# Editing a minibinder against a RelE/ParE family toxin

A tryptophan on a short strand marks one edge of the binding site on this type II toxin-antitoxin system RelE/ParE family toxin from Bacteroidota. The rest of the site is largely helical, mixing hydrophobic and charged side chains. All structures and outcomes here are computed, with each effect inferred by comparing predicted interfaces, and none is measured.

Target sequence: MKSGFNIIWSDEAKNNLLCIIDYFETNWNEKGLRNFFEKFEKTLQLISQNPQIFRLTNKRKNVRKCVFSKQTSIYYKFENNKVYLITLFDNRQNPKRLKILKVK

Starting binder, 85 residues: DSEFEKAIEKLLKNAGVSPIAIIVIIFVVRIFIQNNGGGNDDFEDILKIVFKRFARKFPKEKVEKLLKEVFDEIAKYLKEEEEED

Computed backbone of the complex, before any changes:
């Protein structure tokens, strides 16, 4: 049984994830990647089940911020049973170097 | 670590996909299944990008065949889950 809000990824958030993956692939061991994604999956599940749980960072646009780790924050909003992932900020990535997904 | 995930892992290992790529692919598949069972094209796009990135040394034909095999395993798993309802 699956419950909670559907997760919708923006193009920016998708590119952010790919940049994070590239960083880990280039500069780390398998354990670090596995730990990151286990925690990330649990955090997304929490947001999906209780999207109001993290505090507003922008009241005007209803944007909320989840501080996932020292390095990573998840910015999202929610409405109509959907969670919209806006940005995955991670200070270890360089998103300008990876332009894998185009805005169409 | 379900039998479904192990089947995908074995399929990817046999094709010569790197361990890091396998970790990413399994993660994306898991999120895809947990967050609405495949009605969302976002993770399909991510899987295609990951395959193109990690399998760029493979012929395009092999990459598309492998991608189809992974989606076939996902579809099989989702049908089995429906039968349990």

The binder engages the target mainly through its second and third helices. Edits always refer to the binder, and each trial is compared with the parent sequence, the best design up to that point.

## Trial 1: F27W, R30K, I49T

F27W, R30K and I49T leave predicted binding about level. On helix 2, the tryptophan keeps target F37 while trading F40 for E41, and lysine preserves the salt bridge to target E41. On helix 3, threonine still touches target L18. The old roles are largely filled, and the parent sequence stays.

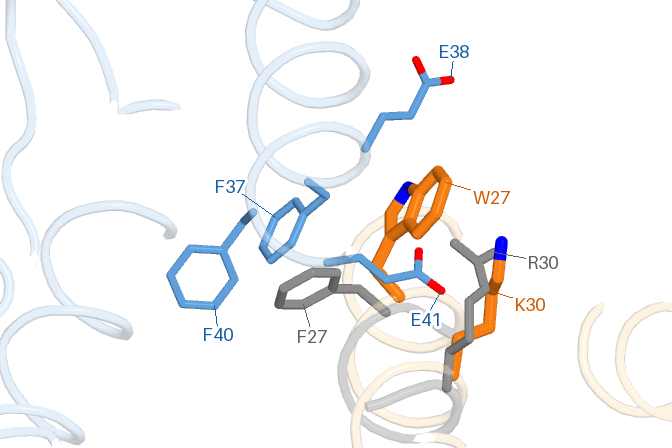
F27W and R30K near target F37, F40 and E41, with old side chains gray, new ones orange and target residues blue. Dashes in these pictures mark polar contacts in a single prediction; a bond that most other predictions lack is treated as absent in the text.

## Trial 2: N35Q, F43Y

With N35Q and F43Y, the modelled interface improves, and both are carried forward. The longer glutamine rests on target I7, which asparagine only grazed. Position 43 loses steady contact with target W9, but binder I46 now meets that ring, and binder D45 pairs with target K14. Neither edit can be credited alone.

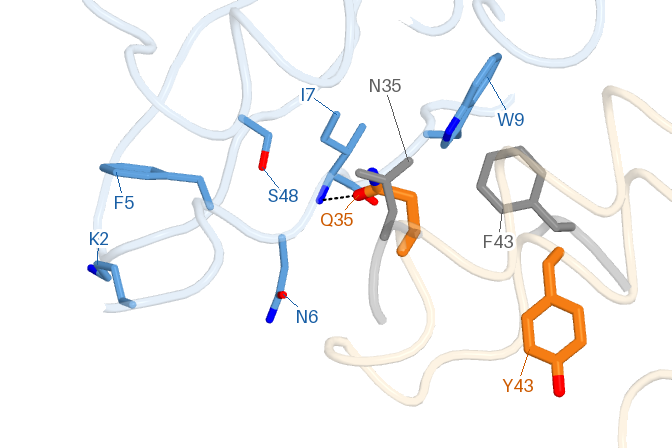
N35Q and F43Y near target I7 and W9.

## Trial 3: F27L, Q34L, R53L, F54W

The combination of F27L, Q34L, R53L and F54W is predicted to bind more weakly. Leucine 53 cannot keep arginine's salt bridges to target D22 and E25, and leucine 34 forfeits a hydrogen bond to target E41. The loop tryptophan also leaves target I21 and E25. Lost polar pairing plausibly contributes.

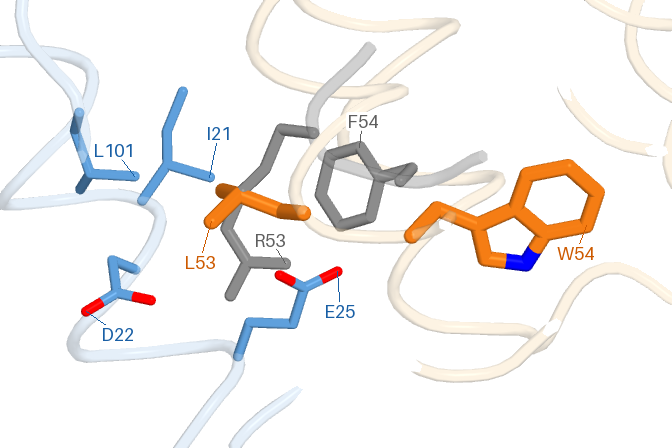
R53L and F54W near target I21, D22, E25 and L101.

## Trial 4: D45Q

D45Q makes no appreciable difference to computed binding and is not kept. A hydrogen bond and packing replace the salt bridge to target K14, suggesting that a neutral polar partner suffices here.

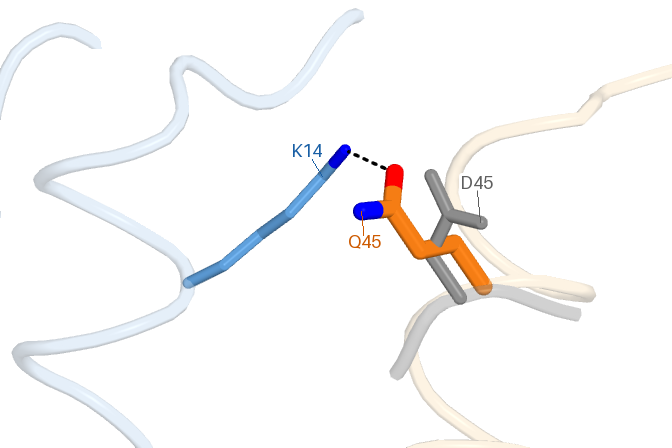
D45Q beside target K14.

## Trial 5: F27W, R30M, D42E

Computed binding goes down with F27W, R30M and D42E. Methionine gives up the salt bridge to target E41. Glutamate 42 still bonds to the backbone of target W9 but loses its pairing with target K14. Since F27W was tolerated in trial 1, these lost charge pairs are the likelier cause.

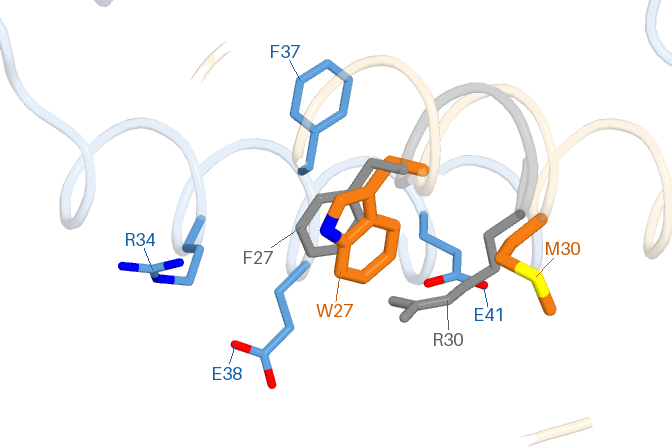
F27W and R30M near target F37, E38 and E41.

## Trial 6: Q34S

The predicted effect of Q34S is neutral, so glutamine stays. The short serine reaches neither target E41 nor target Q45, which implies that glutamine's contacts there are dispensable.

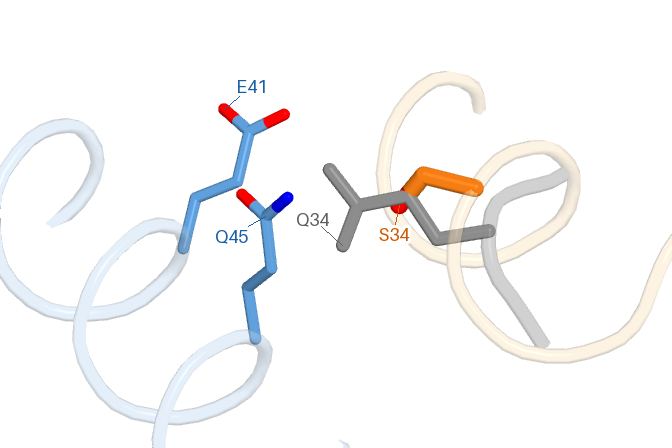
Q34S near target E41 and Q45.

## Trial 7: I20F, V24L, F27E

I20F, V24L and F27E yield a comparable modelled interface and are set aside. Phenylalanine 20 adds target F24 and L33, leucine 24 adds target F37, and glutamate 27 pairs with target R34. Packing lost by binder I23 and R53 may offset these gains.

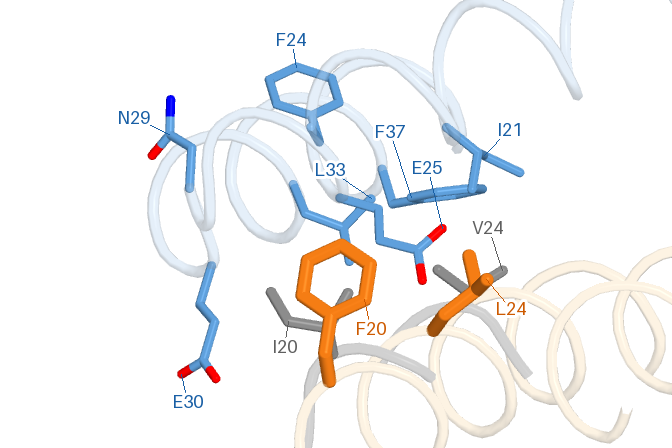
I20F and V24L near target I21, F24, L33 and F37.

## Trial 8: F27E, I31L, I49E, R56D

For F27E, I31L, I49E and R56D, the predicted effect is positive, and all enter the parent sequence. Isoleucine 31 touched target F40, whereas leucine spans target F37, F40 and E41, perhaps because its branch lies farther from the backbone. Glutamate 49 keeps target L18 and adds L101, while position 56 makes no steady contact. The gain belongs to the set, and comes despite glutamate 27 lying near the like-charged target E41.

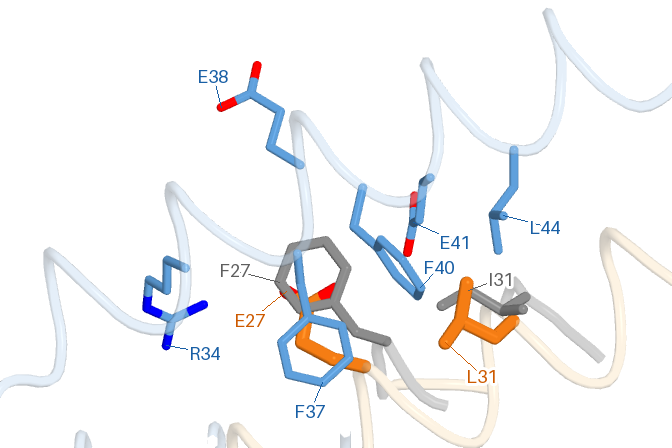
I31L and F27E near target F37, F40 and E41.

## Trial 9: Q35L, D42N, D45V, E49M

Under Q35L, D42N, D45V and E49M, the modelled interface deteriorates. Leucine 35 moves from target I7 to L44 and Q45. Neutralizing binder positions 42 and 45 removes both salt bridges to target K14, and the hydrogen bonds from binder D42 and Y43 to target W9 disappear. Methionine's packing on target K14 apparently cannot compensate.

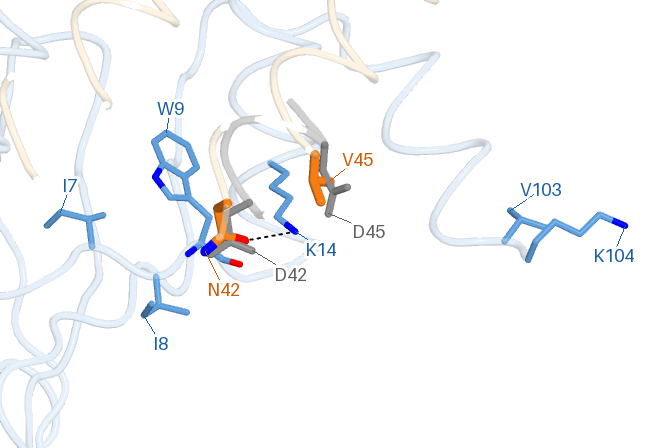
D42N and D45V near target W9 and K14.

## Trial 10: I23N, E27V, Q34N, R53W

I23N, E27V, Q34N and R53W have a negative predicted effect. The binder shifts, and polar asparagine 23 lets go of target E30 and L33. Tryptophan 53 finds new contacts around target E30 but sacrifices the salt bridges to target D22 and E25. The changed pose makes individual blame uncertain.

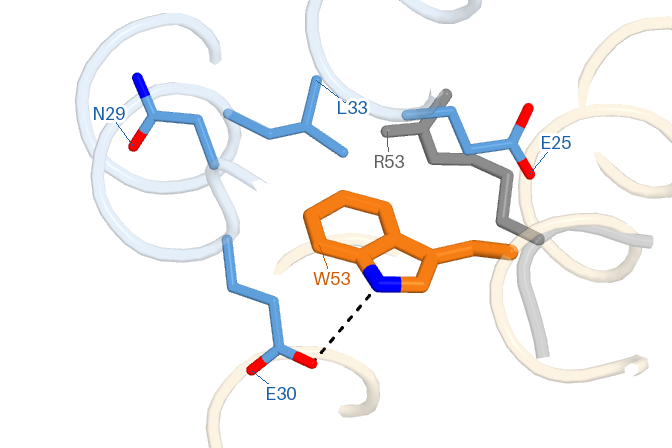
R53W near target E25, N29, E30 and L33, with the old binder laid onto the new pose.

## Trial 11: Q34N, I46Y, E49D, F54Y

Computed binding holds steady with Q34N, I46Y, E49D and F54Y, and none is retained. The tyrosines add hydrogen bonds, from position 46 to the backbone of target K14 and from position 54 to target E25. The shortened side chains at 34 and 49 largely withdraw, so gains and losses may cancel.

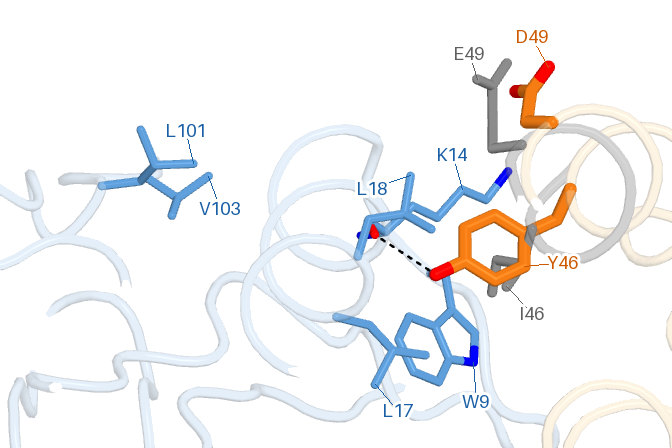
I46Y and E49D near target W9, K14, L17 and L18.

## Trial 12: K48R

K48R leaves the modelled interface essentially unchanged and is not adopted here. The charge is conserved, and neither side chain on helix 3 steadily touches the target.

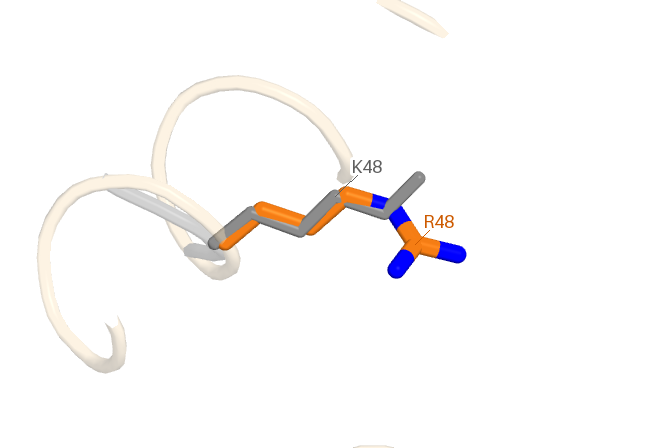
K48R, with no target residue close enough to draw.

## Trial 13: L31P

With L31P, computed binding goes down sharply. Proline abandons target F37 and F40 and only brushes E41. Lacking a backbone amide hydrogen, it probably also distorts helix 2, so the penalty may reflect both packing and fold.

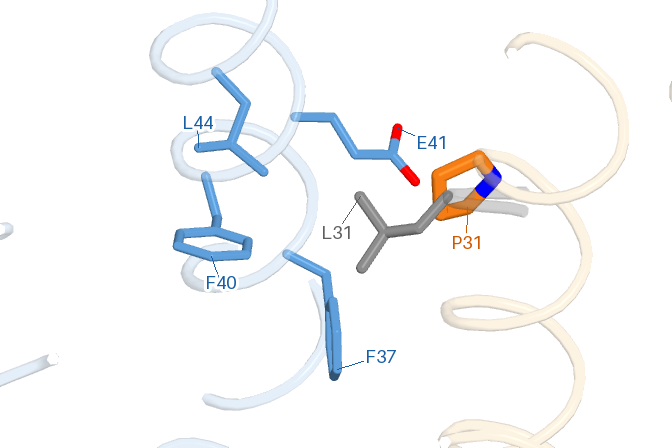
L31P near target F37, F40 and E41.

## Trial 14: I25V, K48R, A55S

The design with I25V, K48R and A55S is predicted to bind more tightly and becomes the parent sequence. None of these residues steadily touches the target, so their own contacts cannot explain it. The effect may be indirect: binder V28 gains target F37, and binder F54 settles on target I21 and E25.

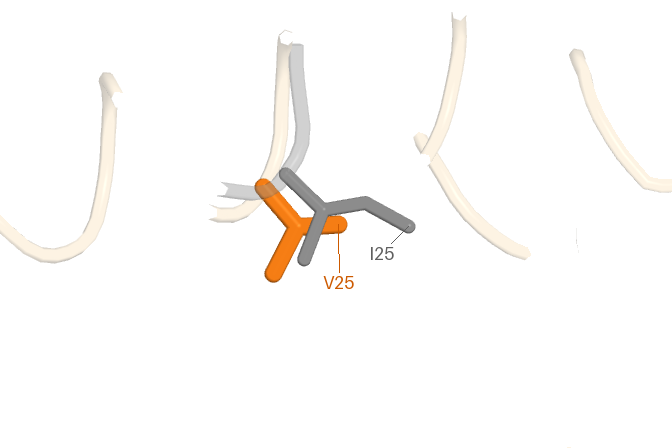
I25V, with no target residue close enough to draw.

## Trial 15: V24A

V24A improves the modelled interface and is carried forward. Alanine keeps target I21 but releases L33, while binder R53 gains a hydrogen bond to target N15 and packing on L18. A smaller side chain may let the helices seat differently, although leucine was tolerated here among other edits in trial 7.

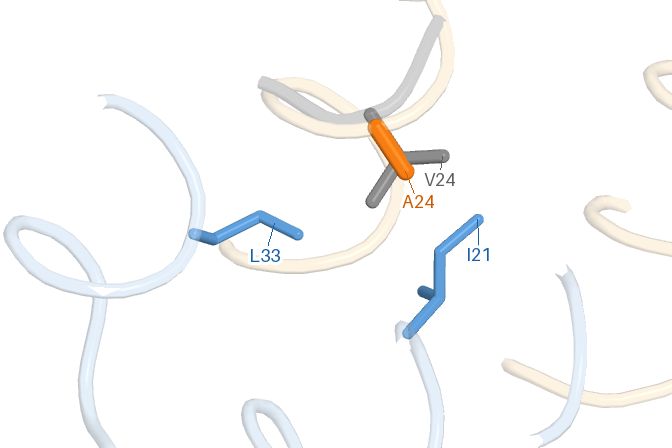
V24A beside target I21 and L33.

## Trial 16: I23T, R30L, I46Y, F54Y

I23T, R30L, I46Y and F54Y have a strongly negative predicted effect. Threonine adds hydrogen bonds to target E30 and R34, but the pose shifts, tyrosine 46 leaves target W9, and binder positions 24 and 54 both lose target I21. The two tyrosines were tolerated in trial 11, so the other edits or the changed context may be responsible.

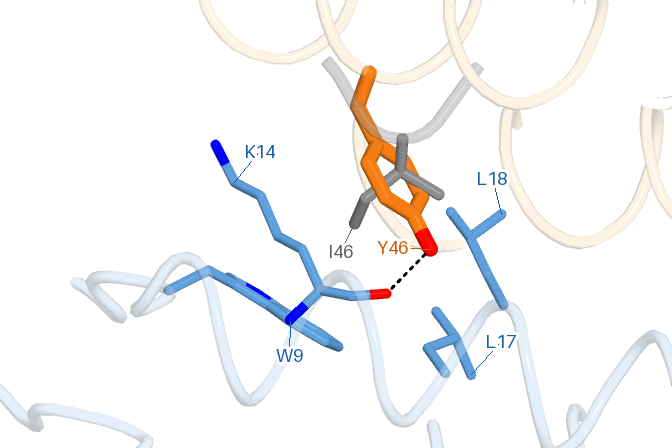
I46Y near target W9, K14, L17 and L18.

## Trial 17: P19S, I23V, L31I, D42Y

Together, P19S, I23V, L31I and D42Y lower computed binding. Serine bonds to target E30, and positions 23 and 31 keep their partners. Tyrosine 42, however, loses the salt bridge to target K14 and the bond to the backbone of target W9. That loss and a shifted pose are plausible causes.

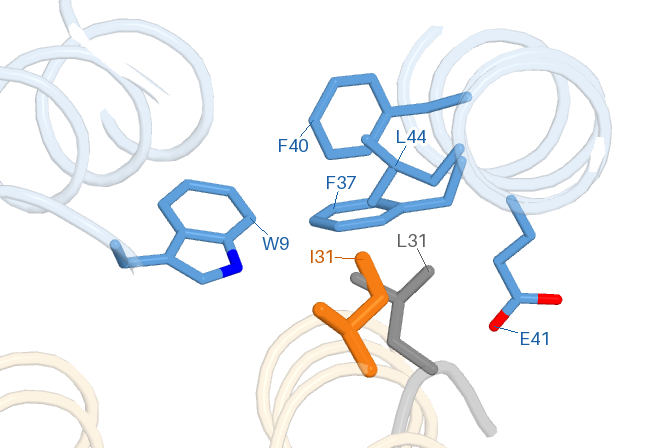
L31I near target W9, F37, F40 and E41.

## Trial 18: D1M

D1M has no discernible predicted effect and is dropped. The binder's first residue makes no steady target contact in either form.

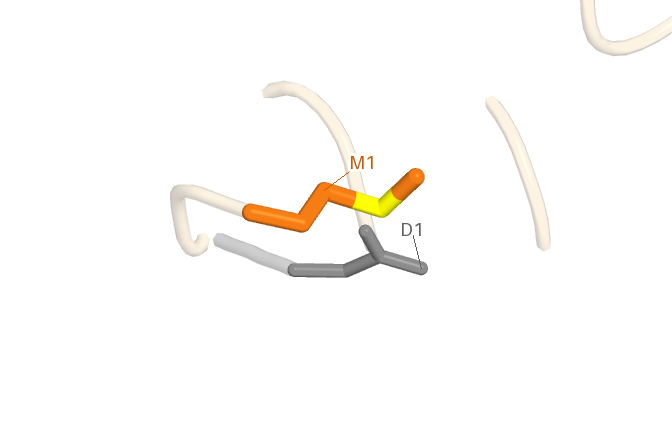
D1M, with no target residue close enough to draw.

## Trial 19: I46L

The I46L variant is predicted to bind more weakly. Leucine keeps target W9, K14 and L17 and even adds L18, but binder A24 loses target I21 and binder R53 loses target N15. The altered branching may disturb how the rest of the binder sits.

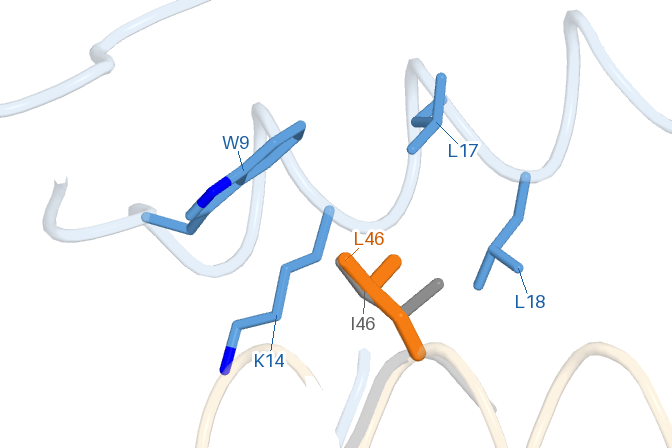
I46L near target W9, K14, L17 and L18.

## The accumulated edits

The best design comes from trial 15 and is predicted to bind much more tightly than the start, with a confidently modelled interface. It carries V24A, I25V, F27E, I31L, N35Q, F43Y, K48R, I49E, A55S and R56D.

Final sequence: DSEFEKAIEKLLKNAGVSPIAIIAVIEVVRLFIQQNGGGNDDYEDILREVFKRFSDKFPKEKVEKLLKEVFDEIAKYLKEEEEED

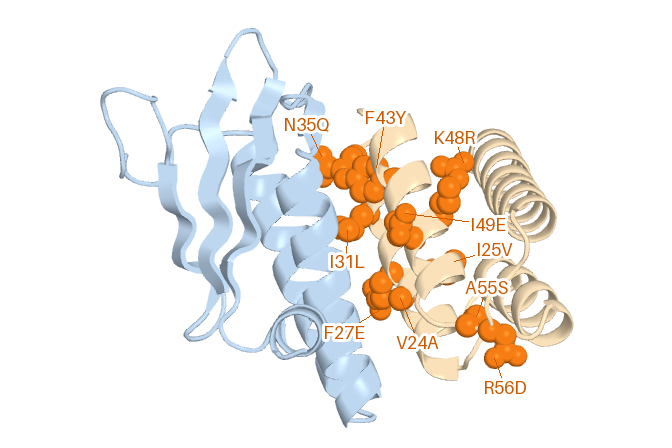
The final complex, with the target pale blue, the binder pale orange and side chains that differ from the start as orange spheres.

On binder helix 2, the predictions favor leucine at 31 against target F37 and F40, isoleucine at 23 against target L33, and a small alanine at 24 against target I21. On helix 3, they favor isoleucine at 46 against target W9, K14 and L17, and aspartate at 42, which links target K14 and the backbone of W9. Nearby, binder Q35 rests on target I7, Y43 bonds to target W9, and R53 and F54 cover target N15, L18 and I21. Binder position 34 tolerates a short polar residue, and 45 a neutral polar one.

The predictions argue most directly against proline at binder position 31 and leucine at 46. Replacing binder I23, D42 or R53, or making R30 hydrophobic, also accompanies weaker computed binding, though always alongside other edits. Overall, the predictions favor well-fitted aliphatic side chains and an acidic partner for target K14 over added bulk.